# Reshaping an antibody Fv against the toxin PasT

The target was the ribosome association toxin PasT (RatA), from Pseudomonadota.

Target sequence: MSSISRQAVVPYTPQEMFDLVNDVESYPRFLPGCRSAAVLERGDDEVKASVELAKGAVRKSFTTRNRLQRHKMIEMRLVEGPFRQLEGFWRFDALEDGRTRVALDLDFEFSSRLVRAVVGPVFHQVANSLVEAFVRRAREVYGVR

Starting Fv, numbered sequentially along each chain: VH: QVQLTESGPGLVAPSQSLSITCTVSGFSLTDYAVHWVRQPPGKGLEWLVVIFISGNTNYNSALKSRLSISKDNSKSQVFLKMNSLQTDDTAMYYCARGTDMAYWGQGTTLTVSS VL: DIELTQSPATLSVTPGDSVSLSCRASQSVSKELHWYQQKSHESPRLLIKYANQRASGIPSRFSGSGSGTDFTLSINSVETEDFGMYFCQQSHGARLTFGGGTKLEIK

All structures and binding changes here were predicted by a computational model, and none was measured.

## Round 1: heavy-chain I53M, light-chain K31W + H92D

Predicted affinity fell sharply with heavy-chain I53M and light-chain K31W + H92D. Ile53, in CDR-H2, had rested against target Glu140 and Val141, with a backbone hydrogen bond to Glu140. Lys31 had grazed target Arg136, and His92 had made a backbone hydrogen bond to Arg139. The variant could not be placed reliably, leaving the cause unclear.

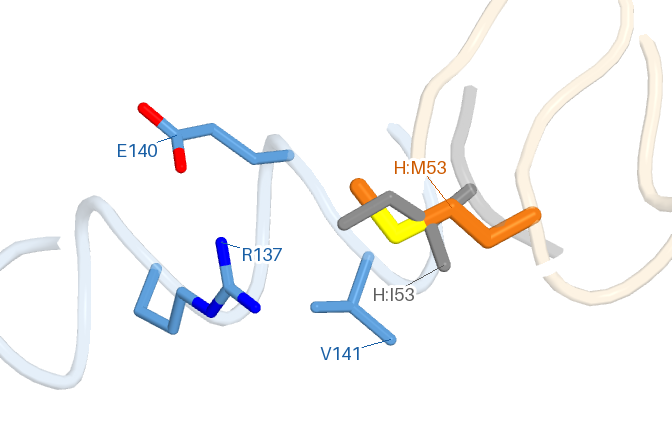
Heavy-chain I53M near Arg137, Glu140 and Val141, with the old side chain gray, the new one orange and target residues blue. Here and below, any dashes link polar atoms that lie close in one sampled model; the discussion ignores those that don't recur across predictions.

## Round 2: heavy-chain I53L + N56R, light-chain Y50V

Heavy-chain I53L + N56R with light-chain Y50V scored far below the starting design. Asn56 had hydrogen-bonded to the backbone of target Tyr142, and Tyr50 had leaned on Arg136. No dependable complex emerged, but shrinking that ring and adding positive charge near an arginine-rich helix were both plausible costs.

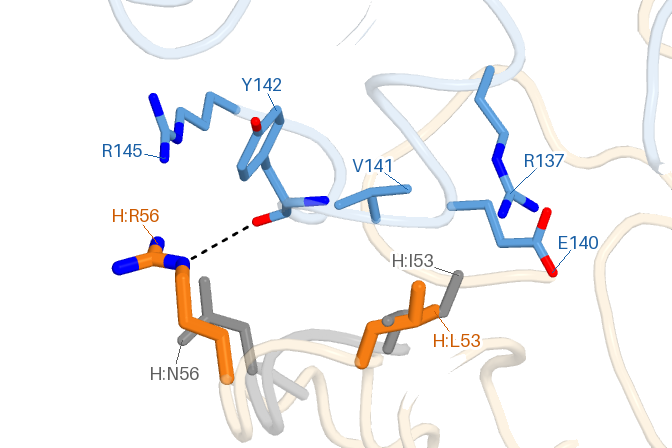
Heavy-chain I53L + N56R near target Glu140, Val141, Tyr142 and Arg145.

## Round 3: heavy-chain N58F + G98L, light-chain Y50W

Heavy-chain N58F + G98L and light-chain Y50W greatly reduced predicted binding. Asn58 had only brushed target Val144, and Gly98 had skimmed Glu140. All three replacements added bulk, so crowding was possible, though the model was too unsure of the complex to show it.

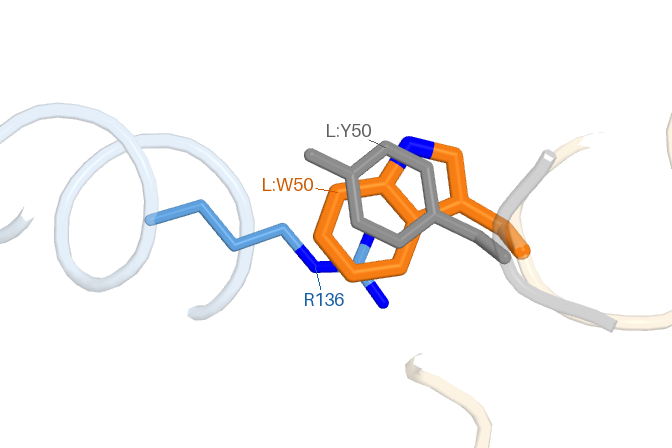
Light-chain Y50W beside target Arg136, overlaid on the earlier design's pose.

## Round 4: heavy-chain Y32L + N58D

The predicted effect of heavy-chain Y32L + N58D was strongly negative. Leu32 made glancing contact with target Arg137 and Glu140, where tyrosine had brushed Arg29 and Glu140. Position 58 stayed at the edge of Val144, and light-chain Glu32 lost an unfavorable approach to target Glu132. These small shifts did not explain the drop.

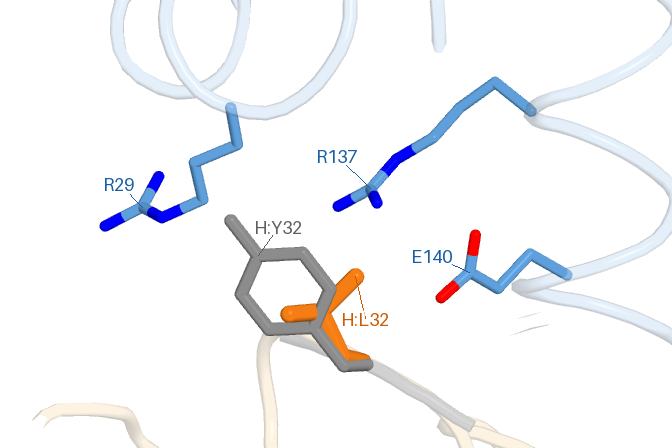
Heavy-chain Y32L near target Arg29, Arg137 and Glu140.

## Round 5: heavy-chain D31K, light-chain Y50I

Heavy-chain D31K with light-chain Y50I was predicted to destabilize the complex severely. Asp31, in CDR-H1, had formed a salt bridge with target Arg29 and a backbone hydrogen bond to Arg137. The new arrangement was uncertain, but lysine would probably turn that attraction into repulsion, while isoleucine offered Arg136 no aromatic face.

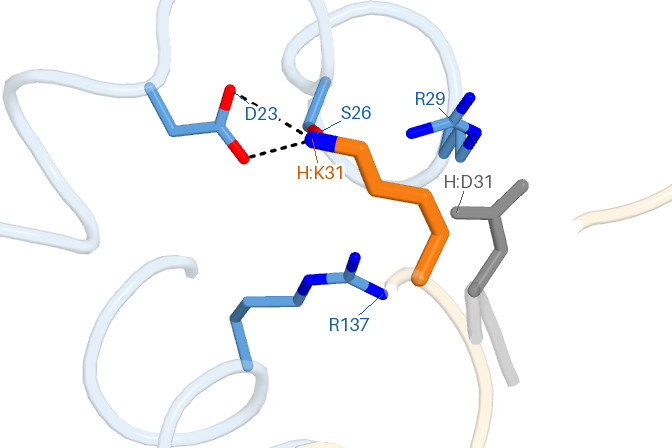
Heavy-chain D31K near target Asp23, Ser26, Arg29 and Arg137.

## Round 6: light-chain H92D

On its own, light-chain H92D raised predicted affinity, and this variant became the current lead. The CDR-L3 residue kept its backbone hydrogen bond to target Arg139, while heavy-chain Phe52 lost touch with that arginine. No new contact explained the gain, though a negative charge may have suited the basic surroundings. The result also suggested that H92D alone had not caused the loss in round 1.

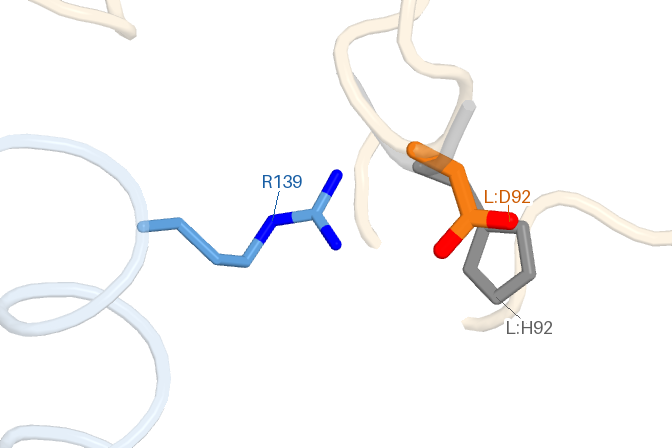
Light-chain H92D beside target Arg139.

## Round 7: heavy-chain S54K, light-chain K31S

Adding heavy-chain S54K and light-chain K31S improved predicted binding, and both joined the current lead. Lys54 gave up serine's side-chain hydrogen bond to target Val141 but kept the backbone one, and it lay against Val141 and Tyr142. Heavy-chain Phe52 regained Arg139. Ser31 still only grazed Arg136, now without a like charge. Better packing, less repulsion or both could have helped.

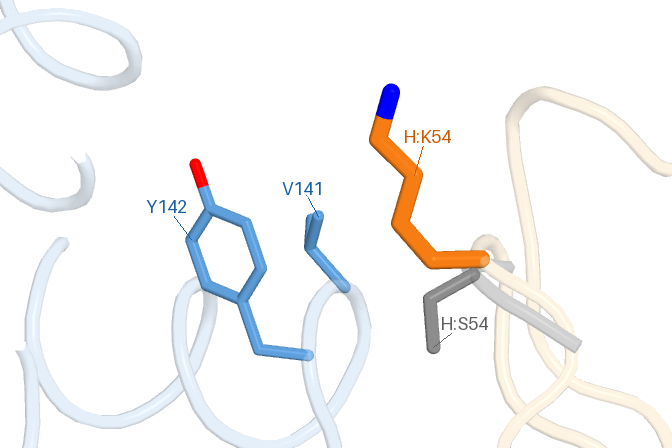
Heavy-chain S54K beside target Val141 and Tyr142.

## Round 8: light-chain E32Y

Light-chain E32Y scored far below the current lead. Glu32, in CDR-L1, had formed a salt bridge with target Arg136 while sitting uncomfortably close to Glu132. Tyrosine hydrogen-bonded to Glu132 and lay against Arg136 and Arg139, but the bridge was gone. So were the contacts of heavy-chain Phe52 with Arg139 and light-chain Ala94 with Val144. The charge pair was apparently worth more than the new packing.

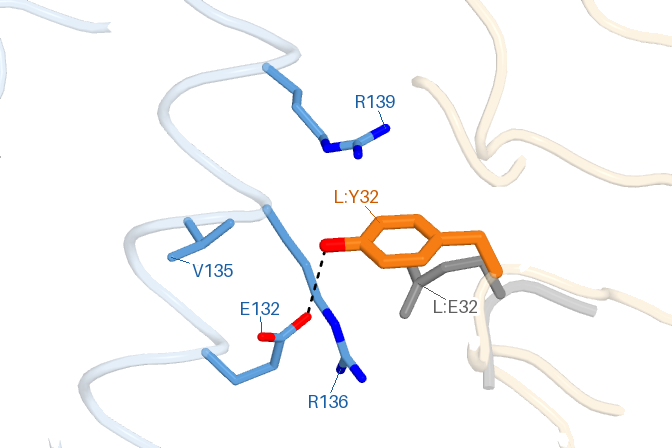
Light-chain E32Y among target Glu132, Val135, Arg136 and Arg139.

## Round 9: heavy-chain F52Y + I53V + T99L

Predicted affinity fell with heavy-chain F52Y + I53V + T99L. Tyr52 traded target Arg139 for Tyr142 and hydrogen-bonded to the Val144 backbone, as did heavy-chain Asn58. Val53 preserved isoleucine's contacts. In CDR-H3, where Thr99 had hardly reached Glu140, leucine met Arg139, Glu140 and Val144. However, light-chain Ala94 left Val144 and light-chain Glu32 lost its bridge to Arg136, which may have outweighed these additions.

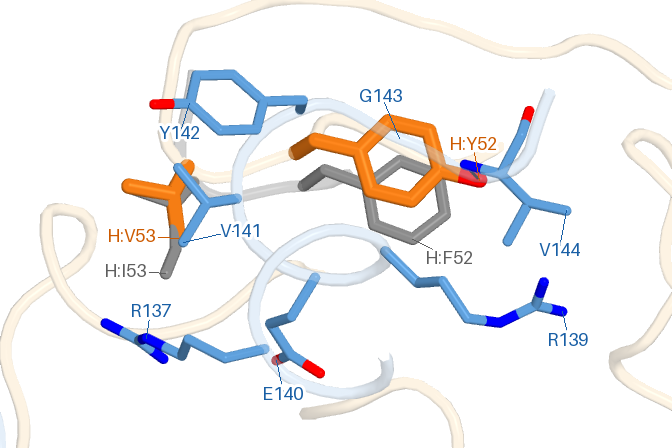
Heavy-chain F52Y + I53V along target Arg139 through Val144.

## Round 10: heavy-chain A33R + T99L, light-chain G93L

Heavy-chain A33R + T99L with light-chain G93L had a large negative predicted effect. Ala33 had sat against target Glu140 and hydrogen-bonded to it through the backbone, while Gly93 had skirted Arg139 and Val144. Arginine might seem a natural partner for Glu140, but these larger residues may have lacked room. No trustworthy pose was available to check.

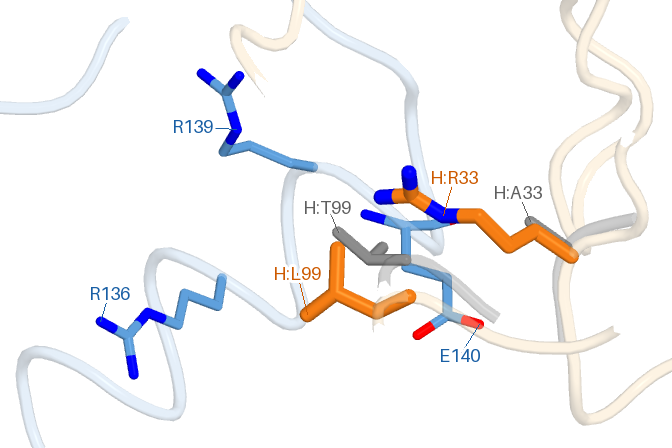
Heavy-chain A33R + T99L near target Arg136, Arg139 and Glu140, overlaid on the earlier design's pose.

## Round 11: heavy-chain F52Y, light-chain S91D

Predicted binding was reduced by heavy-chain F52Y with light-chain S91D. Tyr52 kept phenylalanine's contacts with target Arg139, Glu140 and Gly143. Asp91 replaced a backbone hydrogen bond to Arg139 with a salt bridge, and heavy-chain Thr99 gained a hydrogen bond to Glu140. That seemingly did not offset light-chain Asp92 losing its bond to Arg139 and Ala94 leaving Val144.

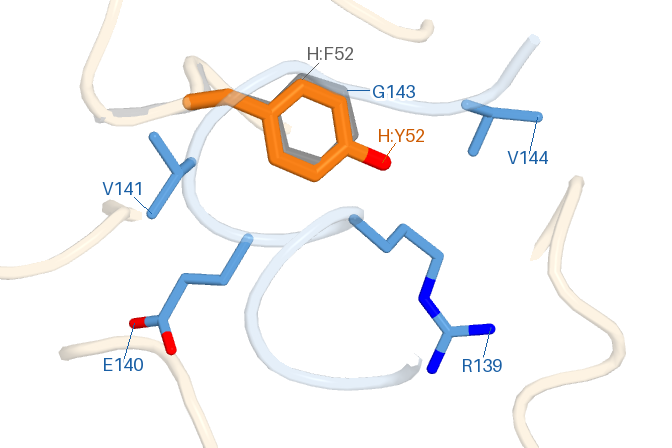
Heavy-chain F52Y near target Arg139, Glu140, Gly143 and Val144.

## Round 12: heavy-chain A33Y + F52Q, light-chain E32Q

Predicted affinity dropped steeply with heavy-chain A33Y + F52Q and light-chain E32Q. Together they added bulk beside target Glu140, removed the ring covering Gly143 and neutralized the partner of Arg136. Any of these could have mattered, and the binding geometry was left unresolved.

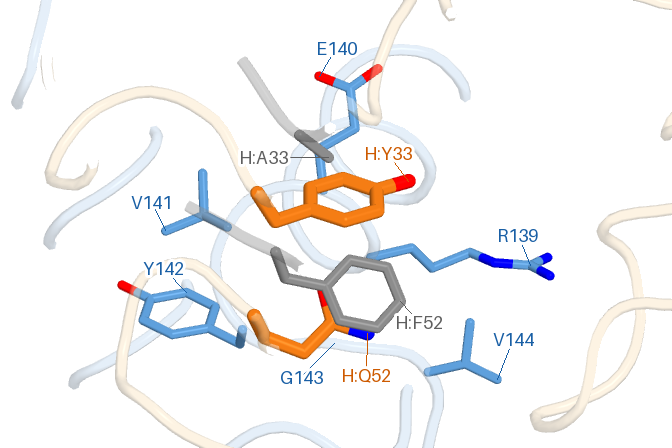
Heavy-chain A33Y + F52Q near target Arg139 through Val144.

## Round 13: heavy-chain T99L

Alone, heavy-chain T99L scored below the current lead. Leucine pressed against target Arg139 and Glu140, where threonine had made little contact, but light-chain Ala94 lost Val144. Placing a hydrophobic group against charged residues may have cost more than the packing returned in this setting.

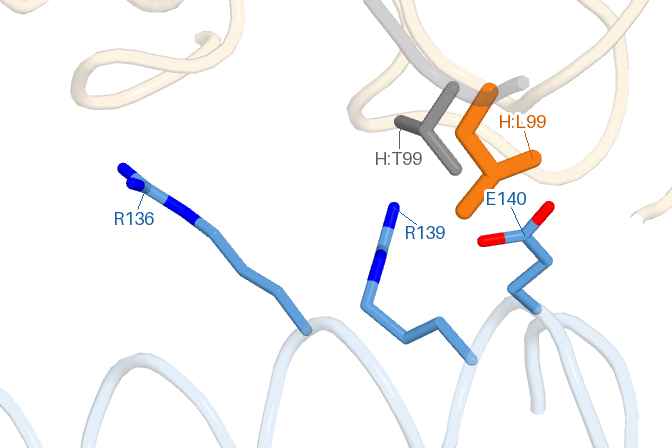
Heavy-chain T99L near target Arg136, Arg139 and Glu140.

## Round 14: heavy-chain I53F, light-chain Y50V

Heavy-chain I53F with light-chain Y50V was predicted to destabilize the complex greatly, and the model could not settle on a placement. Phenylalanine may have fitted poorly in isoleucine's spot against target Glu140 and Val141, while valine again removed the ring beside Arg136.

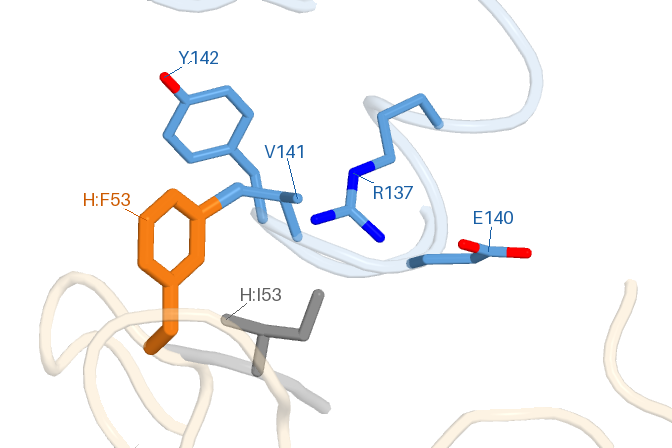
Heavy-chain I53F near target Arg137, Glu140, Val141 and Tyr142.

## Round 15: heavy-chain F52Y + T99L, light-chain S91D

Predicted affinity rose when heavy-chain F52Y + T99L was combined with light-chain S91D, making this the current lead. Tyr52 and Asp91 behaved as in round 11, and the light-chain Asp92 and Ala94 contacts were again lost. This time, Leu99 lay against target Arg136 and Glu140 instead of Arg139 and Glu140, and light-chain Glu32 gained a salt bridge to Arg139.

The same substitutions had lowered predicted binding when split between rounds 11 and 13, so the benefit belonged to the combination. Leucine's shift may have left Arg139 free to pair with both light-chain Asp91 and Glu32.

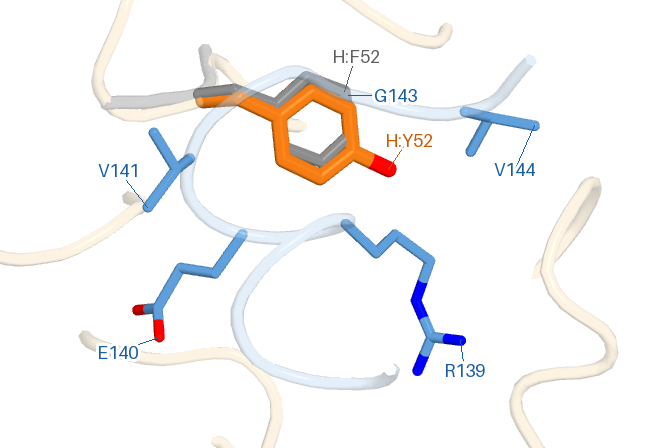
Heavy-chain F52Y near target Arg139, Glu140, Val141 and Gly143.

## Round 16: heavy-chain Y52N + L99Y, light-chain S31R

Heavy-chain Y52N + L99Y with light-chain S31R scored far below the current lead. The substitutions removed the ring over target Gly143, enlarged the residue against Arg136 and Glu140, and returned a positive charge near Arg136. Each was a possible liability, but the modelled complex was too uncertain to separate them.

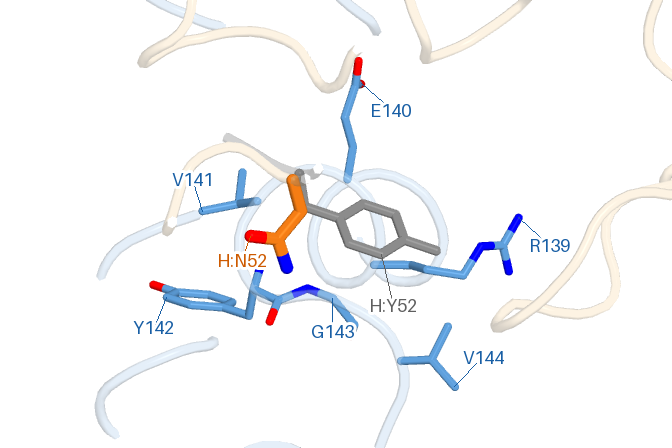
Heavy-chain Y52N near target Arg139 through Val144, overlaid on the earlier design's pose.

## The resulting design and what PasT favors

The round 15 design was the best overall, scoring far above the start with a confidently predicted interface. It carried heavy-chain F52Y + S54K + T99L and light-chain K31S + S91D + H92D.

Final sequence: VH: QVQLTESGPGLVAPSQSLSITCTVSGFSLTDYAVHWVRQPPGKGLEWLVVIYIKGNTNYNSALKSRLSISKDNSKSQVFLKMNSLQTDDTAMYYCARGLDMAYWGQGTTLTVSS VL: DIELTQSPATLSVTPGDSVSLSCRASQSVSSELHWYQQKSHESPRLLIKYANQRASGIPSRFSGSGSGTDFTLSINSVETEDFGMYFCQQDDGARLTFGGGTKLEIK

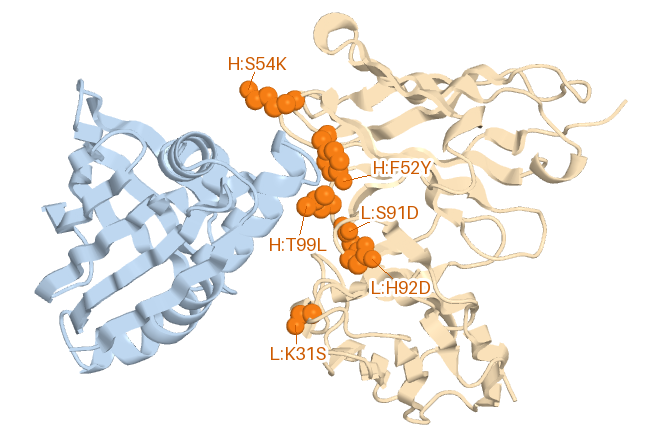
The final complex, with the target pale blue, the binder pale orange and side chains changed from the start as orange spheres.

The predictions favored acidic partners for the target's helical arginines: heavy-chain Asp31 for Arg29, light-chain Glu32 for Arg136 and Arg139, and light-chain Asp91 for Arg139. Aspartate was also preferred at light-chain 92.

Around the helix end, from Glu140 to Gly143, they favored close packing and backbone hydrogen bonds. The heavy chain supplied these with a small Ala33, an aromatic residue at 52, a branched Ile53, a long Lys54 and a polar Asn56. Heavy-chain Leu99 helped only alongside Tyr52 and light-chain Asp91.

The clearest thing to avoid was trading light-chain Glu32's charge for an aromatic ring. The predictions also argued against replacing light-chain Tyr50, adding bulk at heavy-chain 33, removing the ring at heavy-chain 52, or placing positive charge opposite the arginines, although those changes were only tried alongside others.